# Reshaping a nanobody against 4-oxalocrotonate tautomerase

The target is 4-oxalocrotonate tautomerase, a bacterial enzyme. The site on it brings together the N-terminus, a stretch rich in proline and leucine, and several charged side chains on nearby loops and helices.

Target sequence: MATVIVLANTSLNEAHKKRFVEEIGTAVTESLQLPPQLKSITLQEFPRSNSTPKDYEEITFFVYTAPGKPVEAKRALVRNIQLTAERVLAGVNVKTIVIIKEHGDENVGVGGQLRLDQVQA

Starting nanobody: QVQLVESGGGVVQPGRSLRLSCAASGFIFDDDIDGWYRQAPGKQRELVAYIPLDTGTTRYADSVKGRFTISRDNSKNTMYLQMNSLKPEDTAVYYCARIPVPVSDYIYWGQGTQVTVSS

In silico complex, binder last:
């Protein structure tokens, strides 16, 4: 899975949140050249009192992905996340922060087993 | 361990057809996704077509819809890409790939096969 945790202090209605999550998922999988089945996007909204005040809307994206993605795909990823946020949040001065964390098979567990233990050497 | 070997590339004229093959060995999971990627000179490698092993529901990039067909022969553990009505913009190195699902977005790559479409 290309797993993304999104932290935002936006307050979107349900339809707008659904669109945001879907379009971020498309941006992530297309930028990393992955089938869309591998997207996993979770949006957490929180009050402004829970974040450092800024003159713009800051949205943080933690992108967890397997190793081996080329830097050019990562350039596309960060650019396309920004463009998508600008499009969906039209009229909002938004700046996206994208933190990419690569993880090997020894650092991923599914159903109580490490990925390392499920893959033959 | 996991090995993917492409064949069937070559030089053809616009409007002609080619069929690529990808022989696979050493695979562990039945619900993985098989796919074809391509990389044109100076461009990023892009996903062209894929087929989940469990459902067989094929998907294509817009640039190849209606012209390319992905398929698989389970008895030979071999995937195919039928490329019809080839255009010069289809010129690229074509790679077969296996993506283990649901566990990881790690991609196992073949070595690549050159497809050149020119007049």
């Amino acid at each position: 899975m290309a797993t993304v945790i999104v932290l935002a202090n936006t307050s979107l209605n349900e339809a707008h949140k659904k669109r945001f999550v879907e379009e971020i998922g498309t941006a992530v999988t297309e930028s990393l050249q992955l089938p869309p089945q591998l997207k996993s996007i979770t949006l957490q909204e929180f009050p402004r009192s829970n974040s450092t005040p800024k003159d713009y809307e800051e949205i943080t994206f933690f992108v967890y992905t397997a190793p081996g993605k080329p830097v050019e795909a990562k350039r596309a990823l960060v650019r396309n996340i920004q463009l998508t946020a600008e499009r969906v949040l039209a009229g909002v001065n938004v700046k996206t922060i994208v933190i990419i964390k690569e993880h090997g098979d020894e650092n991923v567990g599914v159903g109580g087993q490490l990925r390392l233990d499920q893959v033959q050497a | 361990q996991v090995q993917l070997v492409e064949s069937g590339g070559g030089v053809v004229q616009p409007g002609r057809s080619l069929r690529l093959s990808c022989a696979a060995s050493g695979f562990i999971f039945d619900d993985d996704i098989d796919g074809w990627y391509r990389q044109a000179p100076g461009k990023q490698r892009e996903l062209v077509a894929y087929i989940p092993l469990d459902t067989g529901t094929t998907r294509y990039a817009d640039s190849v819809k209606g012209r390319f067909t992905i398929s698989r022969d389970n008895s030979k553990n071999t995937m195919y890409l039928q490329m019809n009505s080839l255009k010069p913009e289809d010129t690229a190195v074509y790679y077969c790939a296996r993506i283990p699902v649901p566990v990881s977005d790690y991609i196992y790559w073949g070595q690549g096969t050159q497809v050149t479409v020119s007049s």

Residues are numbered sequentially along each chain, not by an antibody scheme. All the complexes are computer models, and every outcome is predicted from them rather than measured.

At the start, the nanobody's CDR1, CDR2 and framework meet target Gln33 to Gln37, while CDR3 reaches toward target Met1, Lys69 and Arg115. Each variant is made from, and compared with, the baseline: the best design so far.

## 1. Tyrosine 50 to serine, aspartate 105 to valine

Predicted binding is reduced. In the baseline, binder Tyr50 lies against target Pro35 and Pro36 and hydrogen-bonds to Gln37. Binder Asp105 hydrogen-bonds to target Thr65 and the Ala66 backbone and forms a salt bridge with Lys69. Losing either the ring or the charge could matter, but the variant has no reliable pose to check.

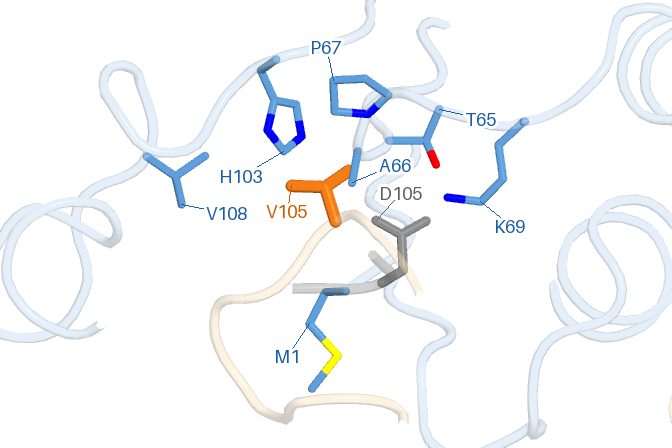
Aspartate 105 to valine, overlaid on the baseline pose, with the old side chain gray, the new one orange, and target residues including Thr65, Ala66 and Lys69 blue. These views use one predicted model apiece and draw its polar contacts as dashes; the description keeps to bonds found in a majority of the models.

## 2. Isoleucine 99 to alanine, proline 100 to glycine

This CDR3 pair underperforms in silico. Binder Ile99 originally touches target Pro35 and Leu38, and binder Pro100 rests on target Arg115. The new placement is uncertain, though the smaller residues probably give up nonpolar contact and loosen the loop.

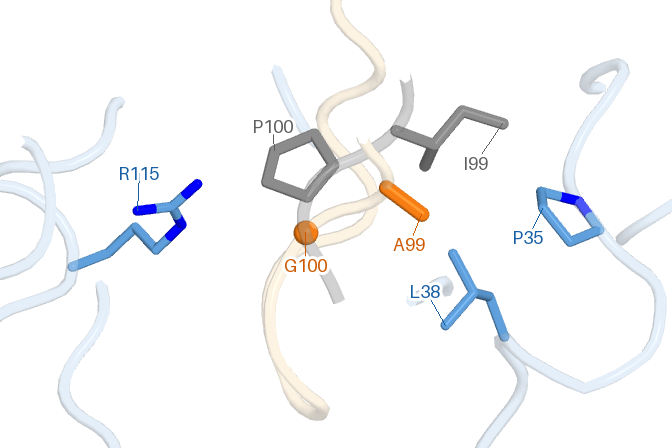
Isoleucine 99 to alanine and proline 100 to glycine, with target Pro35, Leu38 and Arg115.

## 3. Aspartate 105 to methionine

On its own, this change is expected to hurt. No dependable pose emerges, but methionine is uncharged and poor at hydrogen bonding, so it likely cannot replace the carboxylate beside target Thr65 and Lys69.

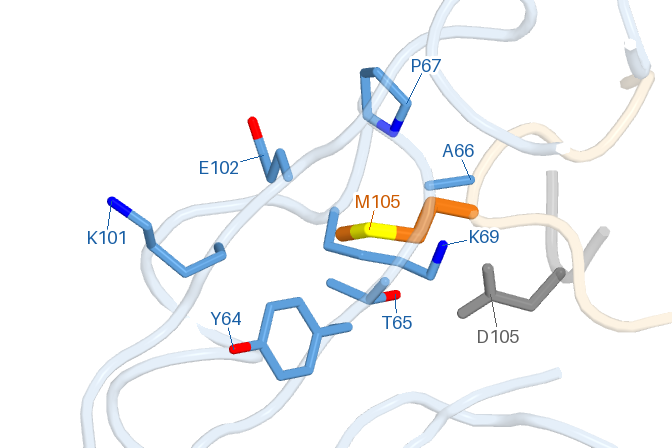
Aspartate 105 to methionine, overlaid on the baseline pose near target Thr65, Ala66 and Lys69.

## 4. Valine 103 to isoleucine, aspartate 105 to serine

The modelled interaction gets weaker, and its geometry is unresolved. Binder Val103 sits against target Val110 and Arg115, where isoleucine may be too bulky. Serine stays polar but cannot form a salt bridge with target Lys69. Either change could be responsible.

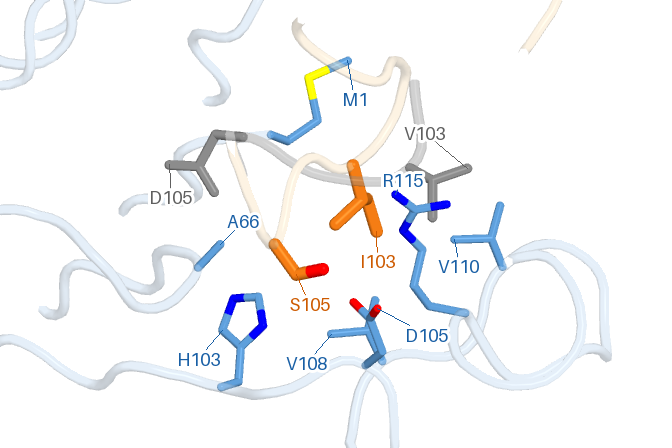
Valine 103 to isoleucine and aspartate 105 to serine, overlaid on the baseline pose near target Ala66, Val110 and Arg115.

## 5. Aspartate 105 to isoleucine

Isoleucine is predicted to be damaging. Without a trustworthy pose the reason is an inference, but as with methionine, a nonpolar side chain offers nothing to the target's hydrogen-bond donors.

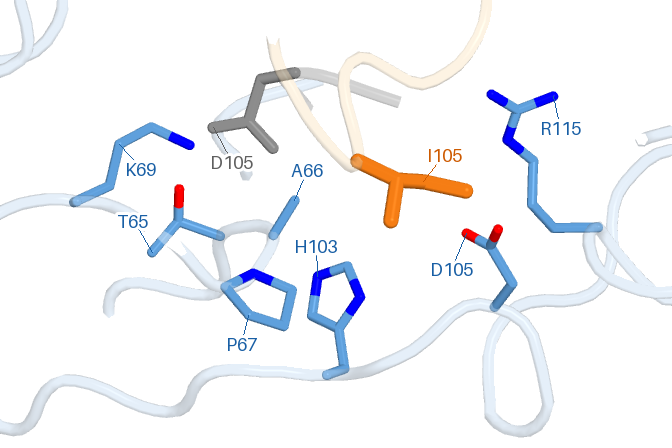
Aspartate 105 to isoleucine, overlaid on the baseline pose near target Thr65, Ala66 and Lys69.

## 6. Serine 104 to glycine, tyrosine 106 to aspartate

Together these reduce predicted binding and leave the pose unclear. Beforehand, binder Ser104 contacts target Arg115 and binder Tyr106 leans on target Ala66. Glycine may make CDR3 floppier, and the new aspartate may be repelled by the target's own Asp105 nearby.

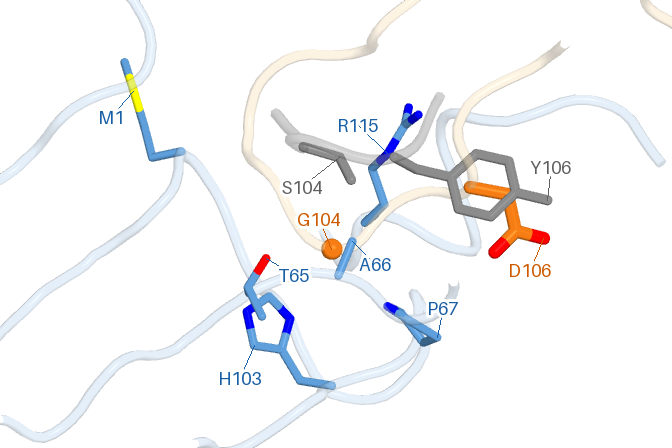
Serine 104 to glycine and tyrosine 106 to aspartate, overlaid on the baseline pose near target Ala66 and Arg115.

## 7. Tyrosine 106 to arginine

This variant outperforms in silico and becomes the baseline. Arginine keeps the contact with target Ala66 and adds a salt bridge to target Asp105. Its long stem and charged tip seem well matched to a small nonpolar patch beside an acid.

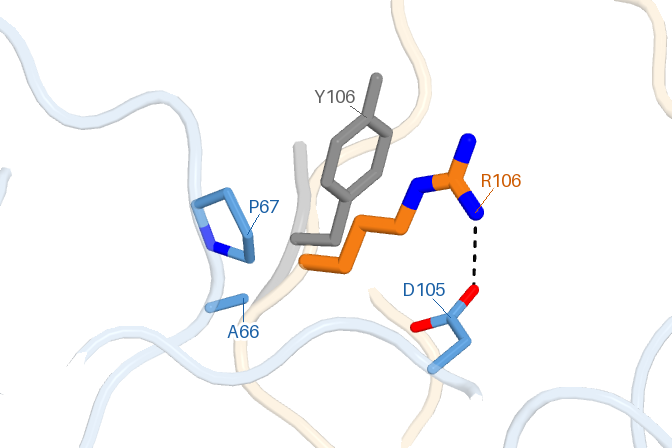
Tyrosine 106 to arginine, with target Ala66, Pro67 and Asp105.

## 8. Arginine 106 to isoleucine

Predicted binding is sharply reduced, and the nanobody can no longer be placed reliably. Isoleucine cannot pair with target Asp105. Tyrosine also lacks that salt bridge, however, so isoleucine's short, branched shape may add to the cost.

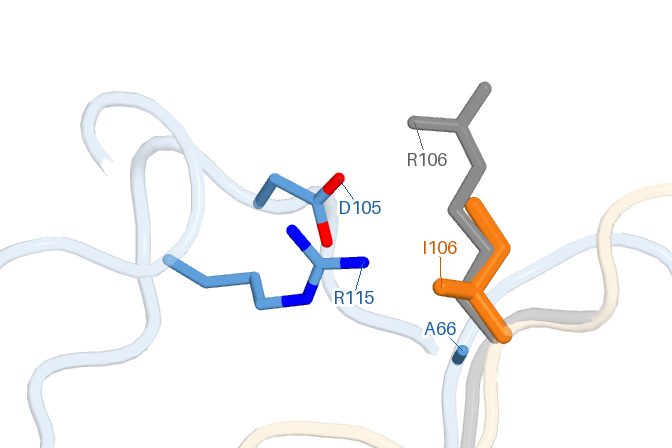
Arginine 106 to isoleucine, with target Ala66, Asp105 and Arg115.

## 9. Threonine 58 to alanine, arginine 106 to tyrosine

The pair is predicted to be tolerated, with no clear gain, so the baseline keeps Thr58 and Arg106. Tyrosine retains the contact with target Ala66 but loses the salt bridge, while CDR2 position 58 has no consistent target contact either way. The contacts don't explain why undoing variant 7 costs so little here.

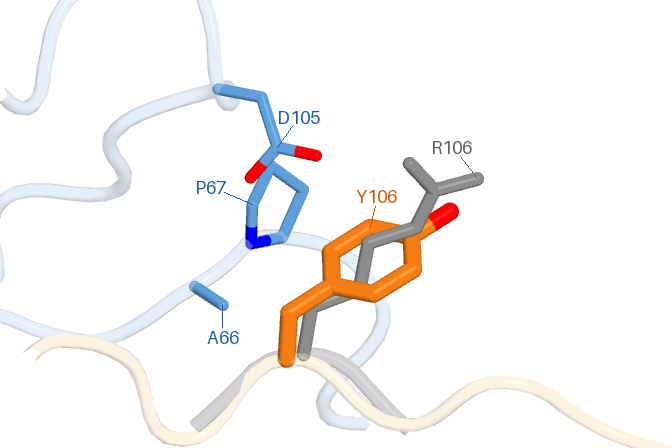
Arginine 106 to tyrosine, with target Ala66, Pro67 and Asp105.

## 10. Tyrosine 50 to glycine, proline 102 to leucine

The modelled interaction gets much weaker, with no credible pose. Glycine removes the ring covering target Pro35, Pro36 and Gln37, whereas binder Pro102 only grazes target Met1 and Val110. Aromatic rings stack well on proline, making the lost tyrosine a plausible cause, but leucine could also disturb CDR3.

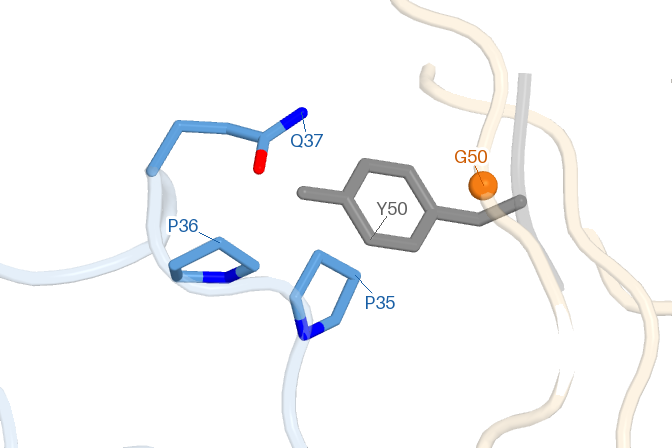
Tyrosine 50 to glycine, with target Pro35, Pro36 and Gln37.

## 11. Isoleucine 33 to valine

Trimming this CDR1 residue is expected to hurt. Isoleucine reaches target Pro35 and Gln37, but valine, one carbon smaller, reaches only Pro35. A new contact between binder Pro102 and target Val110 apparently fails to compensate.

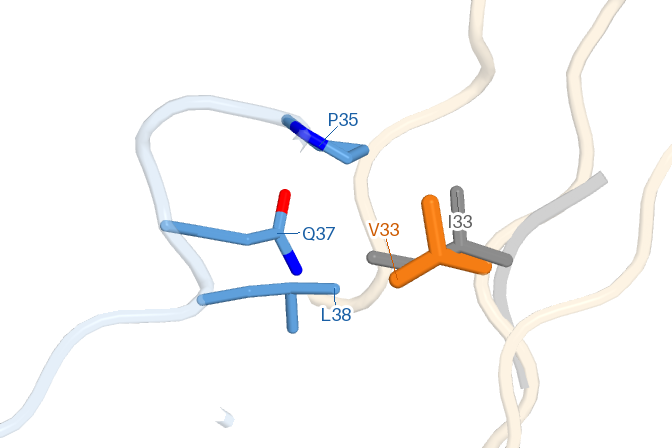
Isoleucine 33 to valine, with target Pro35, Gln37 and Leu38.

## 12. Proline 100 to tyrosine, proline 102 to threonine

Predicted binding is improved, and both changes join the baseline. Binder Tyr100 keeps the contact with target Arg115 and extends to Val119, which binder Tyr108 lets go. Binder Thr102 merely brushes target Met1, but its neighbour Val101 gains a backbone-to-backbone hydrogen bond with that residue. Removing the prolines may free the loop to make this bond, though neither change is tested alone.

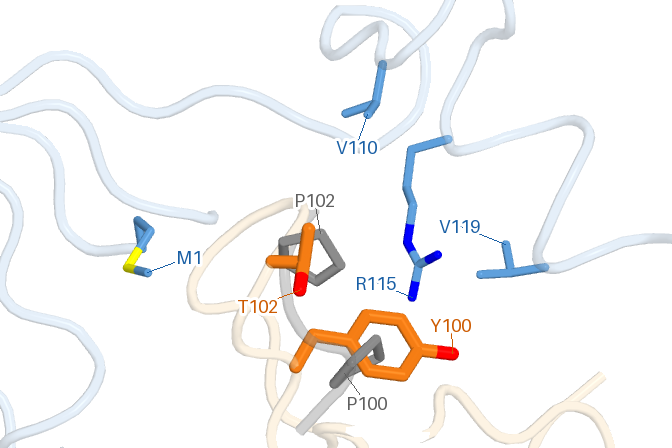
Proline 100 to tyrosine and proline 102 to threonine, with target Met1, Val110, Arg115 and Val119.

## 13. Isoleucine 28 to threonine, valine 103 to alanine

This pair is predicted to be strongly advantageous, and both changes are carried forward. CDR1 position 28 makes no lasting target contact before or after. Binder Val103 presses on target Val108, Val110 and Arg115, while alanine only skims the surface.

The backbone of binder Thr102 gains a hydrogen bond to target Arg115, as binder Tyr100 and Asp105 lose contact with target Arg115 and Met1 respectively. A smaller residue at 103 may let the loop settle better, but a contribution from Thr28 cannot be excluded.

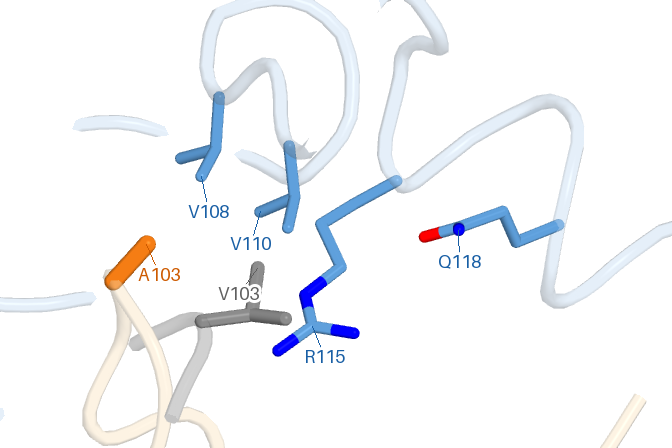
Valine 103 to alanine, with target Val108, Val110, Arg115 and Gln118.

## 14. Threonine 102 to alanine, arginine 106 to glutamine

The variant underperforms in silico. Binder Ala102 loses the backbone hydrogen bond to target Arg115 and most of the contact with Val110. Glutamine still touches target Ala66 but forms no salt bridge with target Asp105. Either loss could outweigh the return of the Tyr100 and Asp105 contacts that the binder gives up in variant 13.

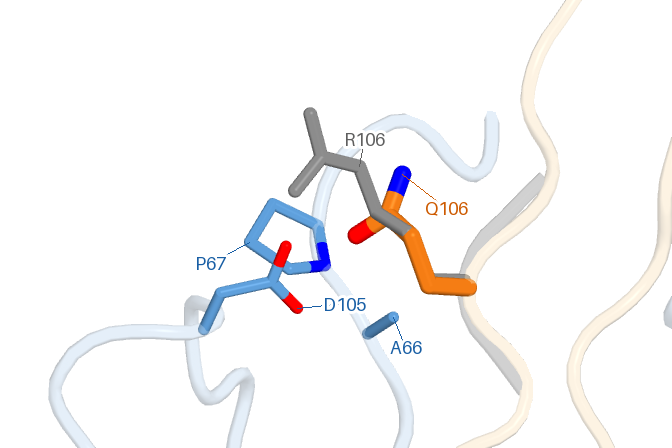
Arginine 106 to glutamine, with target Ala66, Pro67 and Asp105.

## 15. Valine 101 to phenylalanine

The modelled interaction gets weaker. Phenylalanine preserves the backbone bond to target Met1 and the contacts with Met1 and Leu38, and also reaches Gln37. Binder Ile107, however, loses touch with target Leu34, suggesting that the larger ring displaces another part of CDR3.

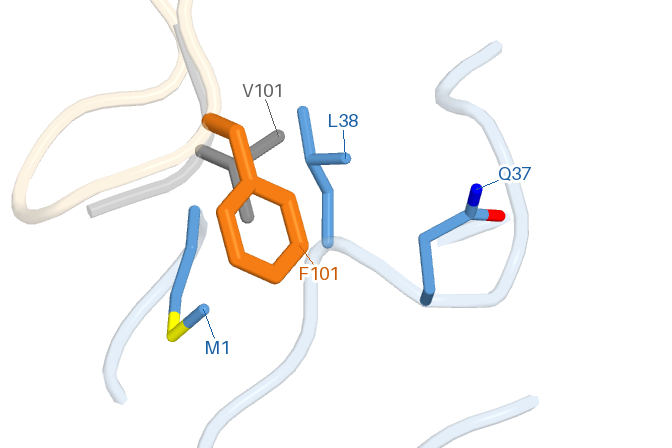
Valine 101 to phenylalanine, with target Met1, Gln37 and Leu38.

## 16. Aspartate 105 to asparagine

This change is predicted to be severely damaging. Asparagine still hydrogen-bonds to target Thr65, Ala66 and Lys69, and adds a bond to the Met1 backbone, but the salt bridge with Lys69 disappears. Hydrogen bonds also rearrange around binder Thr102 and Ser104, and binder Tyr50 loses its bond to target Gln37. Since the two side chains are nearly the same size, charge is the likeliest explanation.

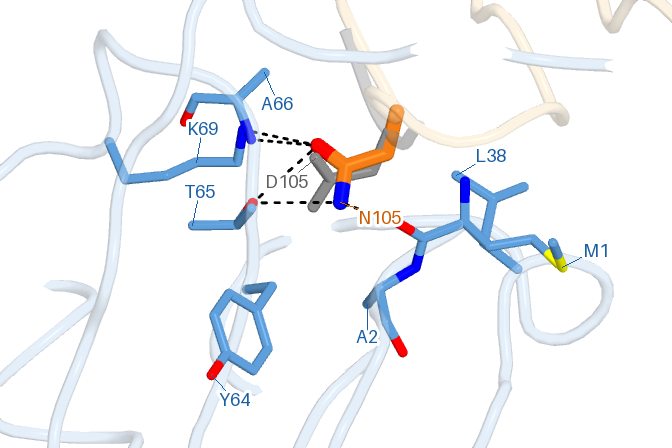
Aspartate 105 to asparagine, with target Met1, Thr65, Ala66 and Lys69.

## What this target wants from a binder

The best design is variant 13, which far outperforms the start in silico. It carries Thr28, Tyr100, Thr102, Ala103 and Arg106.

Final nanobody: QVQLVESGGGVVQPGRSLRLSCAASGFTFDDDIDGWYRQAPGKQRELVAYIPLDTGTTRYADSVKGRFTISRDNSKNTMYLQMNSLKPEDTAVYYCARIYVTASDRIYWGQGTQVTVSS

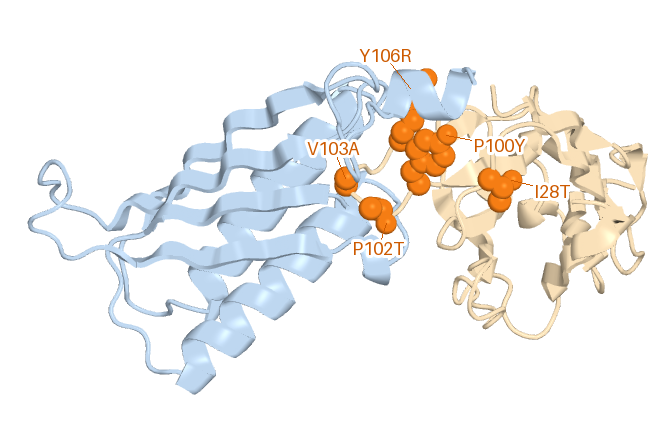
The final complex, with the target pale blue, the binder pale orange, and side chains that differ from the start as orange spheres.

Above all, the predictions favor aspartate at binder position 105, facing target Thr65, Ala66 and Lys69. Every variant that replaces it fares worse. At binder position 106 they favor arginine, spanning target Ala66 and Asp105, although tyrosine is tolerated alongside binder Ala58. Around target Pro35 to Gln37, they favor keeping the binder's full-length Ile33 and probably its Tyr50 and Ile99, which are changed only in pairs.

In the middle of CDR3, the preferred run is Tyr100, Val101, Thr102 and Ala103, a proline-free stretch whose backbone hydrogen-bonds to target Met1 and Arg115. Much of that evidence also comes from paired changes, but fit seems to matter more than bulk. The predictions argue against a neutral residue at binder position 105, isoleucine at 106, a large ring at 101, and trimming the side chains that cover the target's prolines.